# Nanobody swaps against a DNA methyltransferase

The target is DNA (cytosine-5-)-methyltransferase from Eubacteriales.

Target sequence: MLVAENVRGFDKLEKNAELFKVFLKNFYNAWGLEARETIKPISVKYVKEKGGNPYLRFDYEMYGKKEWLHVTGSGTWY

Starting nanobody, numbered sequentially along the chain: QVKLQESGGGLVQPGGSLRLSCASSVPVSGLHFMGWYRQAPGKQRELVAGIFKSGSTAYADSVKGRFTISRDDAKNTVFLQMNSLTTEDTAVYYCNAHWFIDGEGTEYWGQGTQVTVSS

The two are predicted to dock like this:
């Protein structure tokens, strides 16, 4: 079980904290049992690029490999 | 509905090679993760190799650089090259994929292909 509040950068999300909590629960549950046990969150931060929609950048490890993804305002990720 | 079709299994002698293919009904370039798992009789299913959307790859320690996973976006196919096979590699090999569309994540499995390593 992953705890969103323990992820580095969570305390700076302010209004986006609930978005990240929901995302992290859904992300963890999207994986099978073996895969989910290898997930290690690294950090999260809010990103707003000029001309683009804002997103949360989530960095993590899975199977010992560093990966990242973007969480949209609707809670999907890519 | 995502459909995964494995092929390339068979009987091979120790020290031999096989190449498994997993064809996807959807673009593999959009998958967050695609991997090969295996299950030998009496054992739990285990990850063999996986490839992330980023292109990063992960391998079980037991296949120690003998196996190589790759992705061909033009063919919508993921491959597992298996070299230096031993009898301990005998198992049913399953293709697995994770696909997320608009917040609806789904895990998909192929039906499996038998790999038998025997003298």
């Amino acid at each position: 079980m992953l705890v969103a509040e323990n992820v580095r950068g969570f305390d700076k999300l302010e209004k986006n904290a609930e978005l990240f909590k929901v995302f992290l629960k859904n992300f963890y549950n999207a994986w099978g049992l073996e895969a989910r046990e290898t997930i290690k969150p690294i950090s999260v931060k809010y990103v707003k690029e000029k001309g683009g929609n804002p997103y949360l950048r989530f960095d993590y490890e899975m199977y010992g490999k560093k990966e990242w993804l973007h969480v949209t305002g609707s809670g999907t990720w890519y | 509905q995502v459909k995964l079709q494995e092929s390339g299994g068979g009987l091979v002698q120790p020290g031999g090679s096989l190449r498994l293919s997993c064809a996807s009904s959807v673009p593999v370039s959009g998958l967050h993760f695609m991997g090969w798992y295996r299950q030998a009789p009496g054992k739990q299913r285990e990850l063999v190799a996986g490839i992330f959307k980023s292109g990063s790859t992960a391998y079980a320690d037991s296949v120690k650089g003998r196996f190589t996973i790759s992705r061909d976006d033009a063919k919508n196919t993921v491959f597992l090259q298996m070299n230096s096979l031993t009898t301990e590699d005998t198992a049913v090999y399953y293709c697995n994929a994770h696909w997320f569309i608009d917040g609806e994540g789904t895990e998909y499995w192929g039906q499996g292909t038998q790999v038998t390593v025997s003298s």

Every structure and outcome here is a computed prediction, not a laboratory measurement.

## CDR2 and target Glu67

The binder's Phe52 rests against target Met62 and Glu67, and its Ser54 hydrogen-bonds to that glutamate. How would you characterise the binding outcome of Phe52 to Gln with Ser54 to Gly?

Result: Greatly impaired binding is predicted, with no reliable pose. Losing the ring, the hydroxyl or both could be responsible.

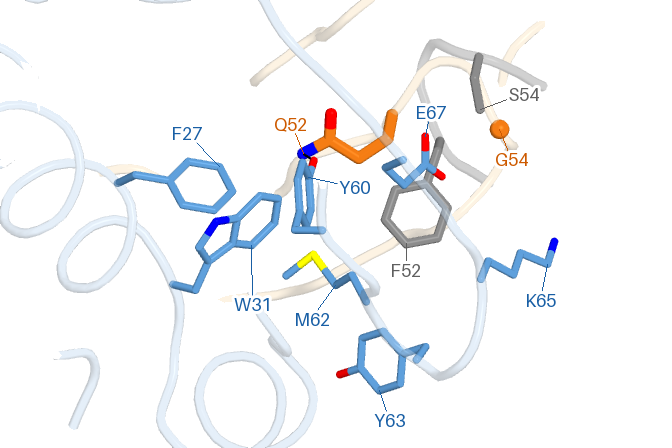
Phe52 to Gln and Ser54 to Gly (old side chains gray, new orange), with target residues including Met62 and Glu67 in blue. Here and below, any dashes link polar atoms that lie close in one sampled model; the description keeps to bonds found in a majority of the models.

Ser54 and Ser56 both hydrogen-bond to target Glu67, while Thr57 grazes target Lys65. Where do Ser54 to Glu, Ser56 to Gln and Thr57 to Ser together belong: stronger binder, weaker binder or no change?

Result: A much weaker predicted binder, its placement uncertain. Longer side chains may not fit, and the added acid may repel target Glu67.

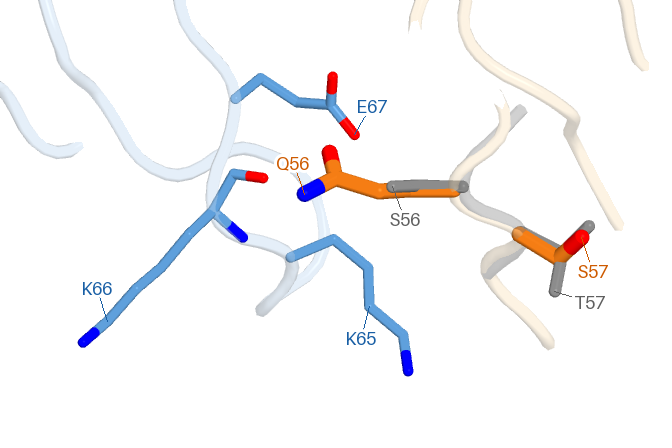
Ser56 to Gln and Thr57 to Ser, overlaid on the earlier pose beside target Lys65 and Glu67.

## CDR3 and CDR2 side chains

Phe100 lies against target Ala30 and Trp77. If you try Phe100 to Leu, what do you anticipate?

Result: Essentially no predicted change, so the start remains the running best. Leucine meets target Trp77 and Tyr78, apparently trading one hydrophobic contact for another.

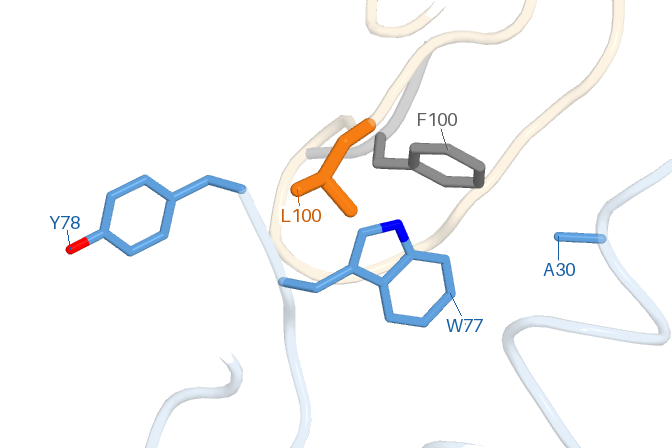
Phe100 to Leu near target Ala30, Trp77 and Tyr78.

Ser56 bonds to target Glu67, Phe100 touches target Ala30 and Trp77, and Gly103 skims target Thr76. What is the binding outcome of combining Ser56 to Leu, Phe100 to Trp and Gly103 to Ser?

Result: Impaired binding in the model, without a dependable pose. Leucine cannot make serine's hydrogen bond, though added bulk in CDR3 may also matter.

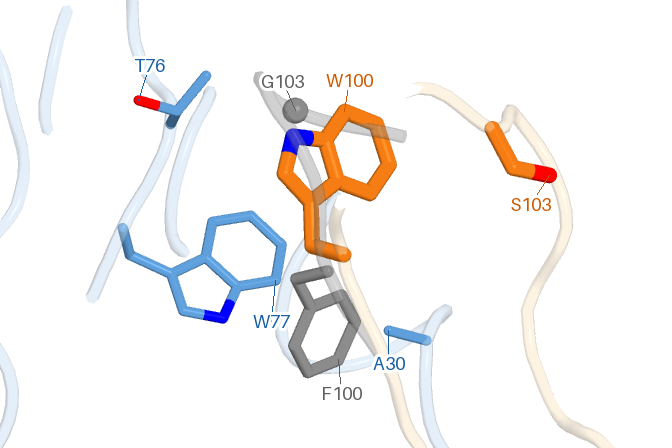
Phe100 to Trp and Gly103 to Ser, overlaid on the earlier pose near target Ala30, Thr76 and Trp77.

Ala58 contacts target Lys65, while His98 leans on target Trp31 and hydrogen-bonds to the backbone of target Ala30. Is Ala58 to Gln with His98 to Asn stronger, weaker or unchanged?

Result: A weaker binder is predicted, and its contacts are uncertain. Asparagine may fall short of histidine's partners, or glutamine may crowd the lysine.

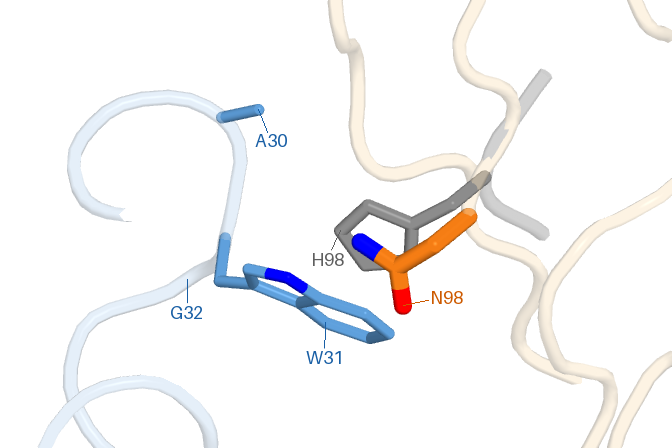
His98 to Asn beside target Ala30, Trp31 and Gly32.

Ser54 bonds to target Glu67, and Ala58 meets target Lys65. What would you anticipate from Ser54 to Gln with Ala58 to Leu?

Result: A predicted decline, with no settled pose. Both swaps enlarge small residues, which suggests limited room along CDR2.

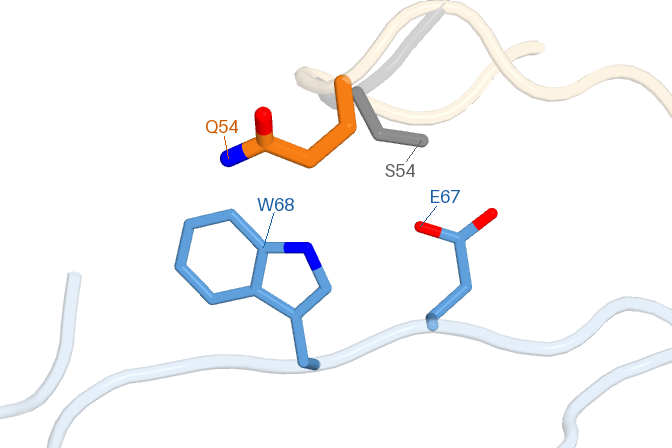
Ser54 to Gln, overlaid on the earlier pose near target Glu67 and Trp68.

Gly30 has no lasting target contact, Ala58 touches target Lys65, and Asp102 brushes target Thr76. How would you characterise a mutant with Gly30 to Ser, Ala58 to Pro and Asp102 to Gly?

Result: Greatly improved predicted binding, and all three swaps enter the running best. Pro58 sits against target Tyr63 and Lys65, and binder Ser56 gains contact with that lysine. Ser30 has no steady partner, and Gly102 still only brushes target Thr76. Proline's compact, rigid ring plausibly improves the fit, but this mutant cannot apportion the credit.

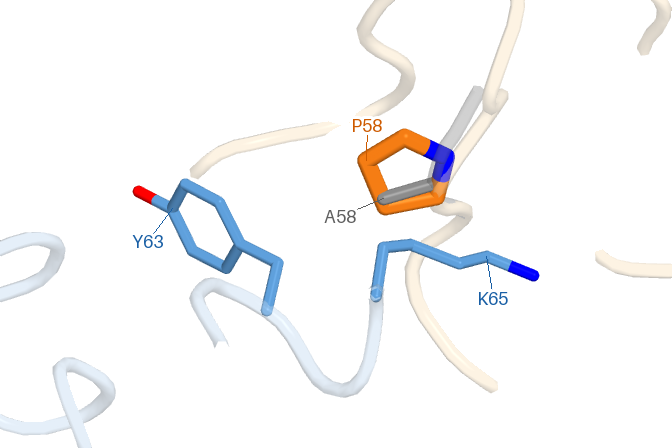
Ala58 to Pro beside target Tyr63 and Lys65.

## CDR3 near target Trp31 and Trp77

Glu104 makes no consistent contact with the target. Which bin suits Glu104 to Ile: stronger, weaker or no change?

Result: No appreciable change is predicted, and the swap is not kept. Isoleucine grazes target Trp77, probably too lightly to matter.

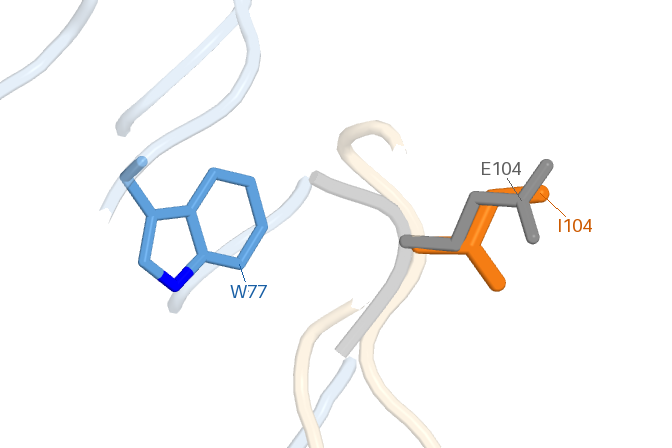
Glu104 to Ile near target Trp77.

In the running best, His98 rests on target Trp31 and Phe100 on target Trp77. If you try His98 to Glu with Phe100 to His, what do you expect?

Result: A predicted improvement, and both swaps carry forward. Glu98 keeps the contact with target Trp31 and hydrogen-bonds to the backbone of target Gly32. His100 nestles against target Ala30, Trp31 and Trp77, hydrogen-bonding to the last. Binder Arg45 gains a salt bridge to target Glu34, while binder Leu47 loses a backbone hydrogen bond to it. This patch seems to suit side chains that both pack and hydrogen-bond, though neither swap is tested alone.

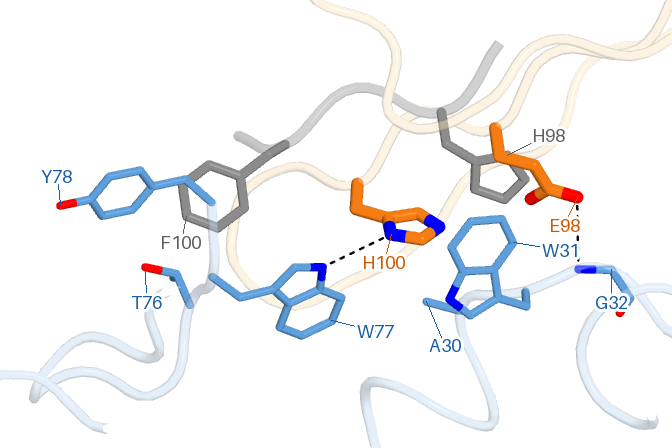
His98 to Glu and Phe100 to His among target Ala30, Trp31, Gly32 and Trp77.

## In and around the contact surface

Ser30 has no steady partner on the target. What is the binding outcome of reverting Ser30 to Gly?

Result: Impaired binding is predicted, so serine stays. Glycine also lacks a partner, so contacts do not explain the loss. Its flexibility might loosen CDR1.

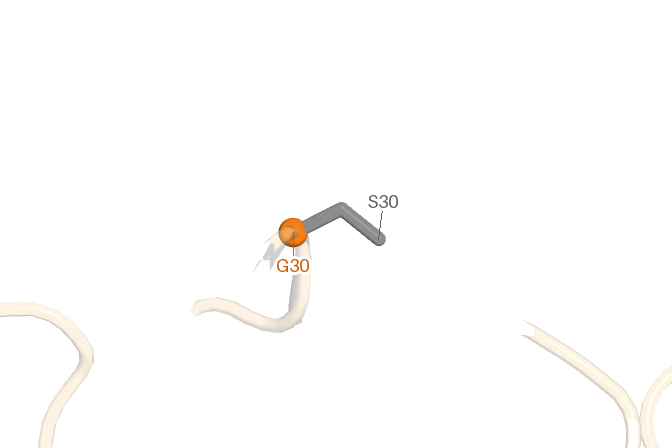
Ser30 to Gly, with no target residue close enough to draw.

Phe52 now lies against target Met62, Lys65 and Glu67. Does Phe52 to Tyr give a stronger binder, a weaker one or no change?

Result: A far weaker binder in the model, which cannot place it confidently. Only a hydroxyl is added, suggesting that the ring's tip has little tolerance for extra size or polarity.

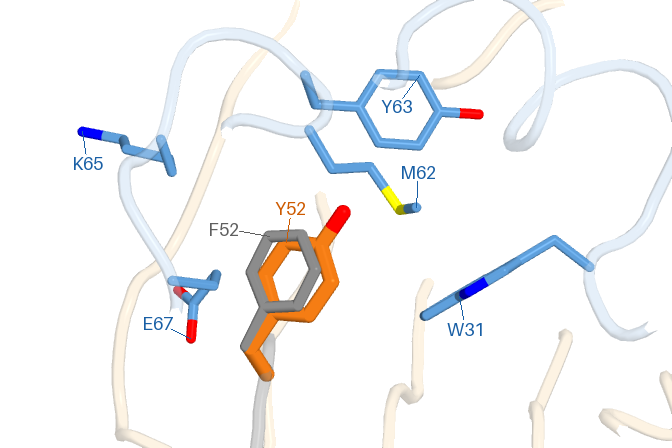
Phe52 to Tyr, overlaid on the earlier pose near target Met62, Lys65 and Glu67.

Trp99 does not steadily touch the target. What would you anticipate from Trp99 to Glu?

Result: A computed improvement, and Glu99 joins the running best. It has no steady target contact either, so the cause is unclear. An indirect effect on CDR3's shape or charge is possible.

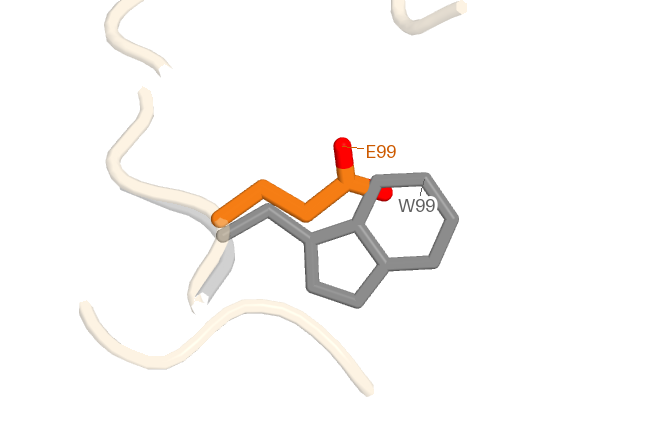
Trp99 to Glu, with no target residue near enough to show.

## Across the three loops

Pro58 sits against target Tyr63 and Lys65, and Glu104 now skims target Ala30 and Trp77. How would you characterise Pro58 to Asp with Glu104 to Tyr?

Result: Severely impaired predicted binding, with no trustworthy pose. Any attraction between aspartate and the lysine may fail to replace proline's fit, or the new tyrosine may interfere.

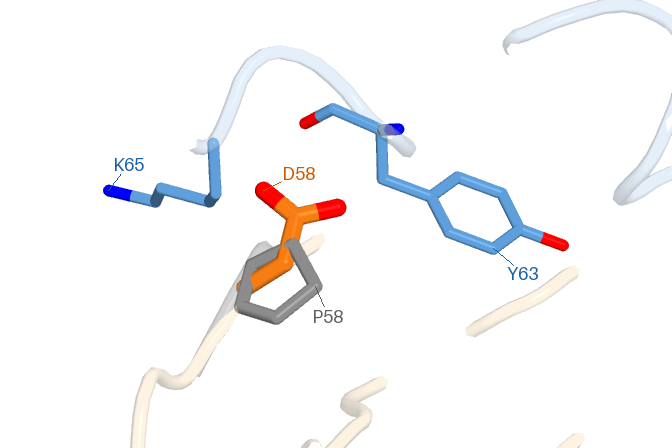
Pro58 to Asp beside target Tyr63 and Lys65.

Phe52 contacts target Met62, Lys65 and Glu67, Ser54 bonds to that glutamate, and Thr57 grazes that lysine. Are Phe52 to Trp, Ser54 to Tyr and Thr57 to Ser together stronger, weaker or neutral?

Result: Much weaker by prediction, with the pose unresolved. Two bulkier side chains probably overcrowd this part of the interface.

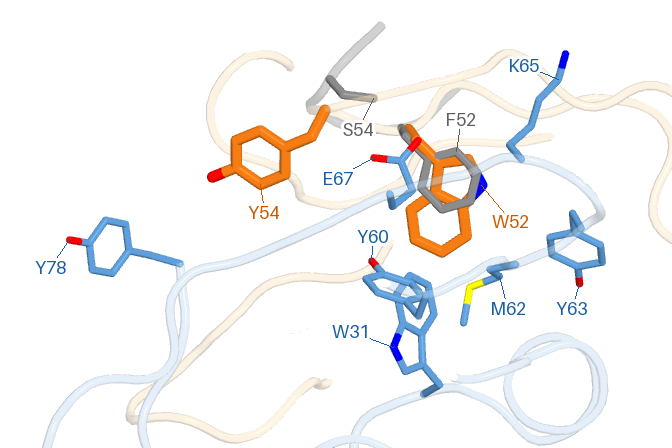
Phe52 to Trp and Ser54 to Tyr, overlaid on the earlier pose near target Met62, Lys65 and Glu67.

His32 brushes target Trp31, Ser54 bonds to target Glu67, and Gly103 lightly touches target Asn26, Thr76 and Trp77. What do you expect from combining His32 to Arg, Ser54 to Asn and Gly103 to Arg?

Result: A steep predicted decline, leaving no reliable contacts to inspect. The arginines may be too large, or asparagine may miss serine's bonding geometry.

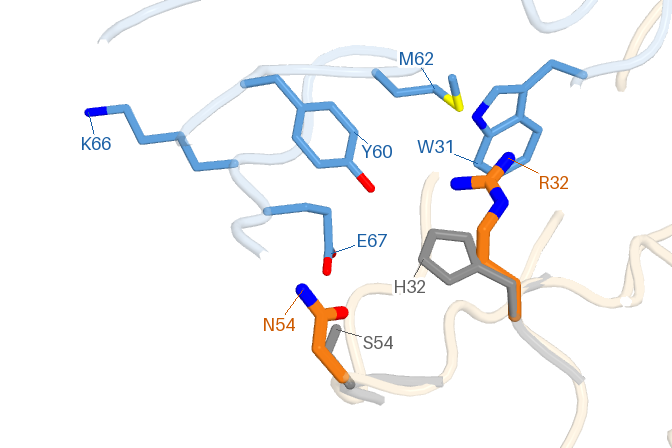
His32 to Arg and Ser54 to Asn, overlaid on the earlier pose near target Trp31, Met62 and Glu67.

Phe33 lies against target Trp31 and Tyr63, while Glu98 touches target Trp31 and bonds to the backbone of target Gly32. What is the binding outcome of Phe33 to Trp with Glu98 to Val?

Result: Greatly impaired binding is predicted. Both positions keep their packing partners, but valine cannot make the hydrogen bond. Target Glu34 loses its contact with binder Tyr37 and its salt bridge with binder Arg45, though it also escapes the like charge of binder Glu107. The missing hydrogen bond or the larger ring may shift the nanobody.

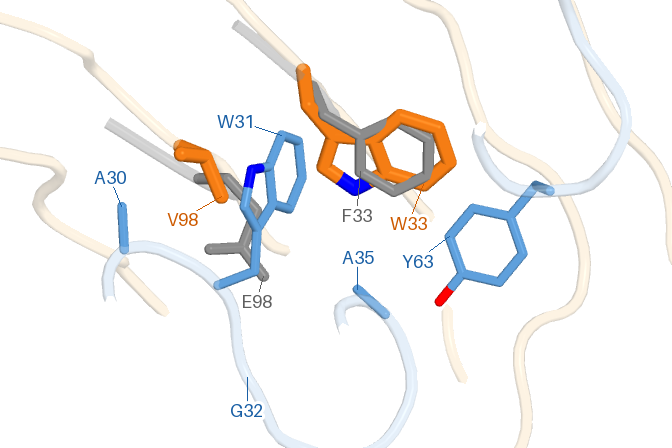
Phe33 to Trp and Glu98 to Val near target Trp31, Gly32 and Tyr63.

Starting from those same contacts with target Trp31, Gly32 and Tyr63, where does Phe33 to His with Glu98 to Asp fall: stronger, weaker or no change?

Result: A far weaker predicted binder, with no convincing pose. Aspartate keeps the charge but may not reach the target backbone, and histidine is less hydrophobic than phenylalanine.

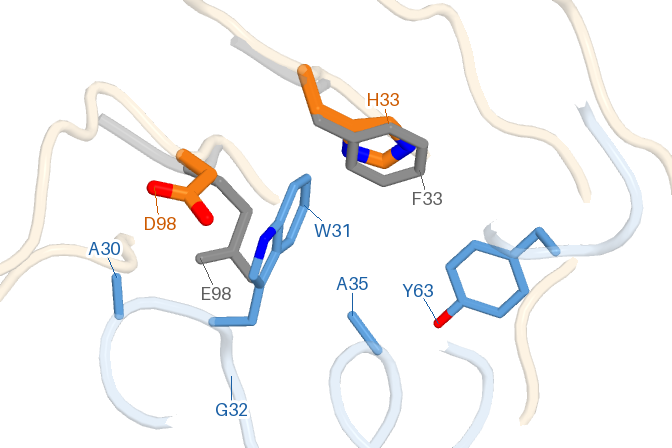
Phe33 to His and Glu98 to Asp, overlaid on the earlier pose near target Trp31, Gly32 and Tyr63.

## The whole interface

The best design carries Gly30 to Ser, Ala58 to Pro, His98 to Glu, Trp99 to Glu, Phe100 to His and Asp102 to Gly. Its interface is confidently modelled, and its predicted binding is far better than the start's.

Final sequence: QVKLQESGGGLVQPGGSLRLSCASSVPVSSLHFMGWYRQAPGKQRELVAGIFKSGSTPYADSVKGRFTISRDDAKNTVFLQMNSLTTEDTAVYYCNAEEHIGGEGTEYWGQGTQVTVSS

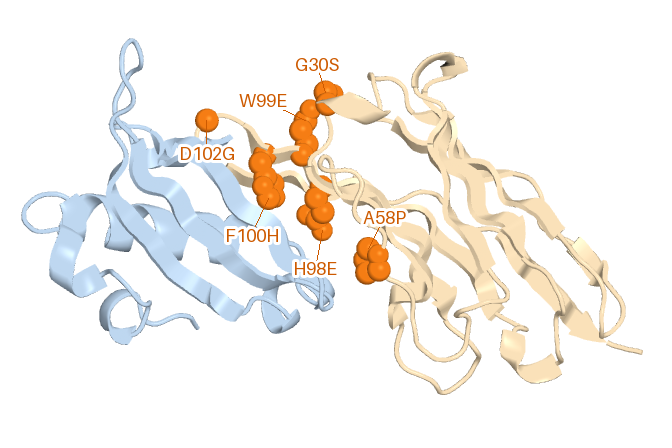
The final complex, with the target pale blue, the binder pale orange and side chains changed from the start as orange spheres.

Along the target's Met62 to Glu67 stretch, the predictions favor phenylalanine at binder position 52, small hydrogen-bonding serines at 54 and 56, and compact proline at 58. Around target Trp31 and Trp77, they favor hydrophobic Phe33, with Glu98 and His100 supplying both packing and hydrogen bonds. Framework Tyr37, Arg45 and Leu47, never swapped, complete the contacts with target Glu34 and Tyr63. Binder Ser30 and Glu99 each help without steadily touching the target.

The clearest swap to avoid is Phe52 to Tyr, which is costly on its own. The predictions also disfavor replacing Phe33, Ser54 or Ser56, putting Gln, Leu or Asp at 58, and shortening Glu98, although that evidence comes only from combined swaps.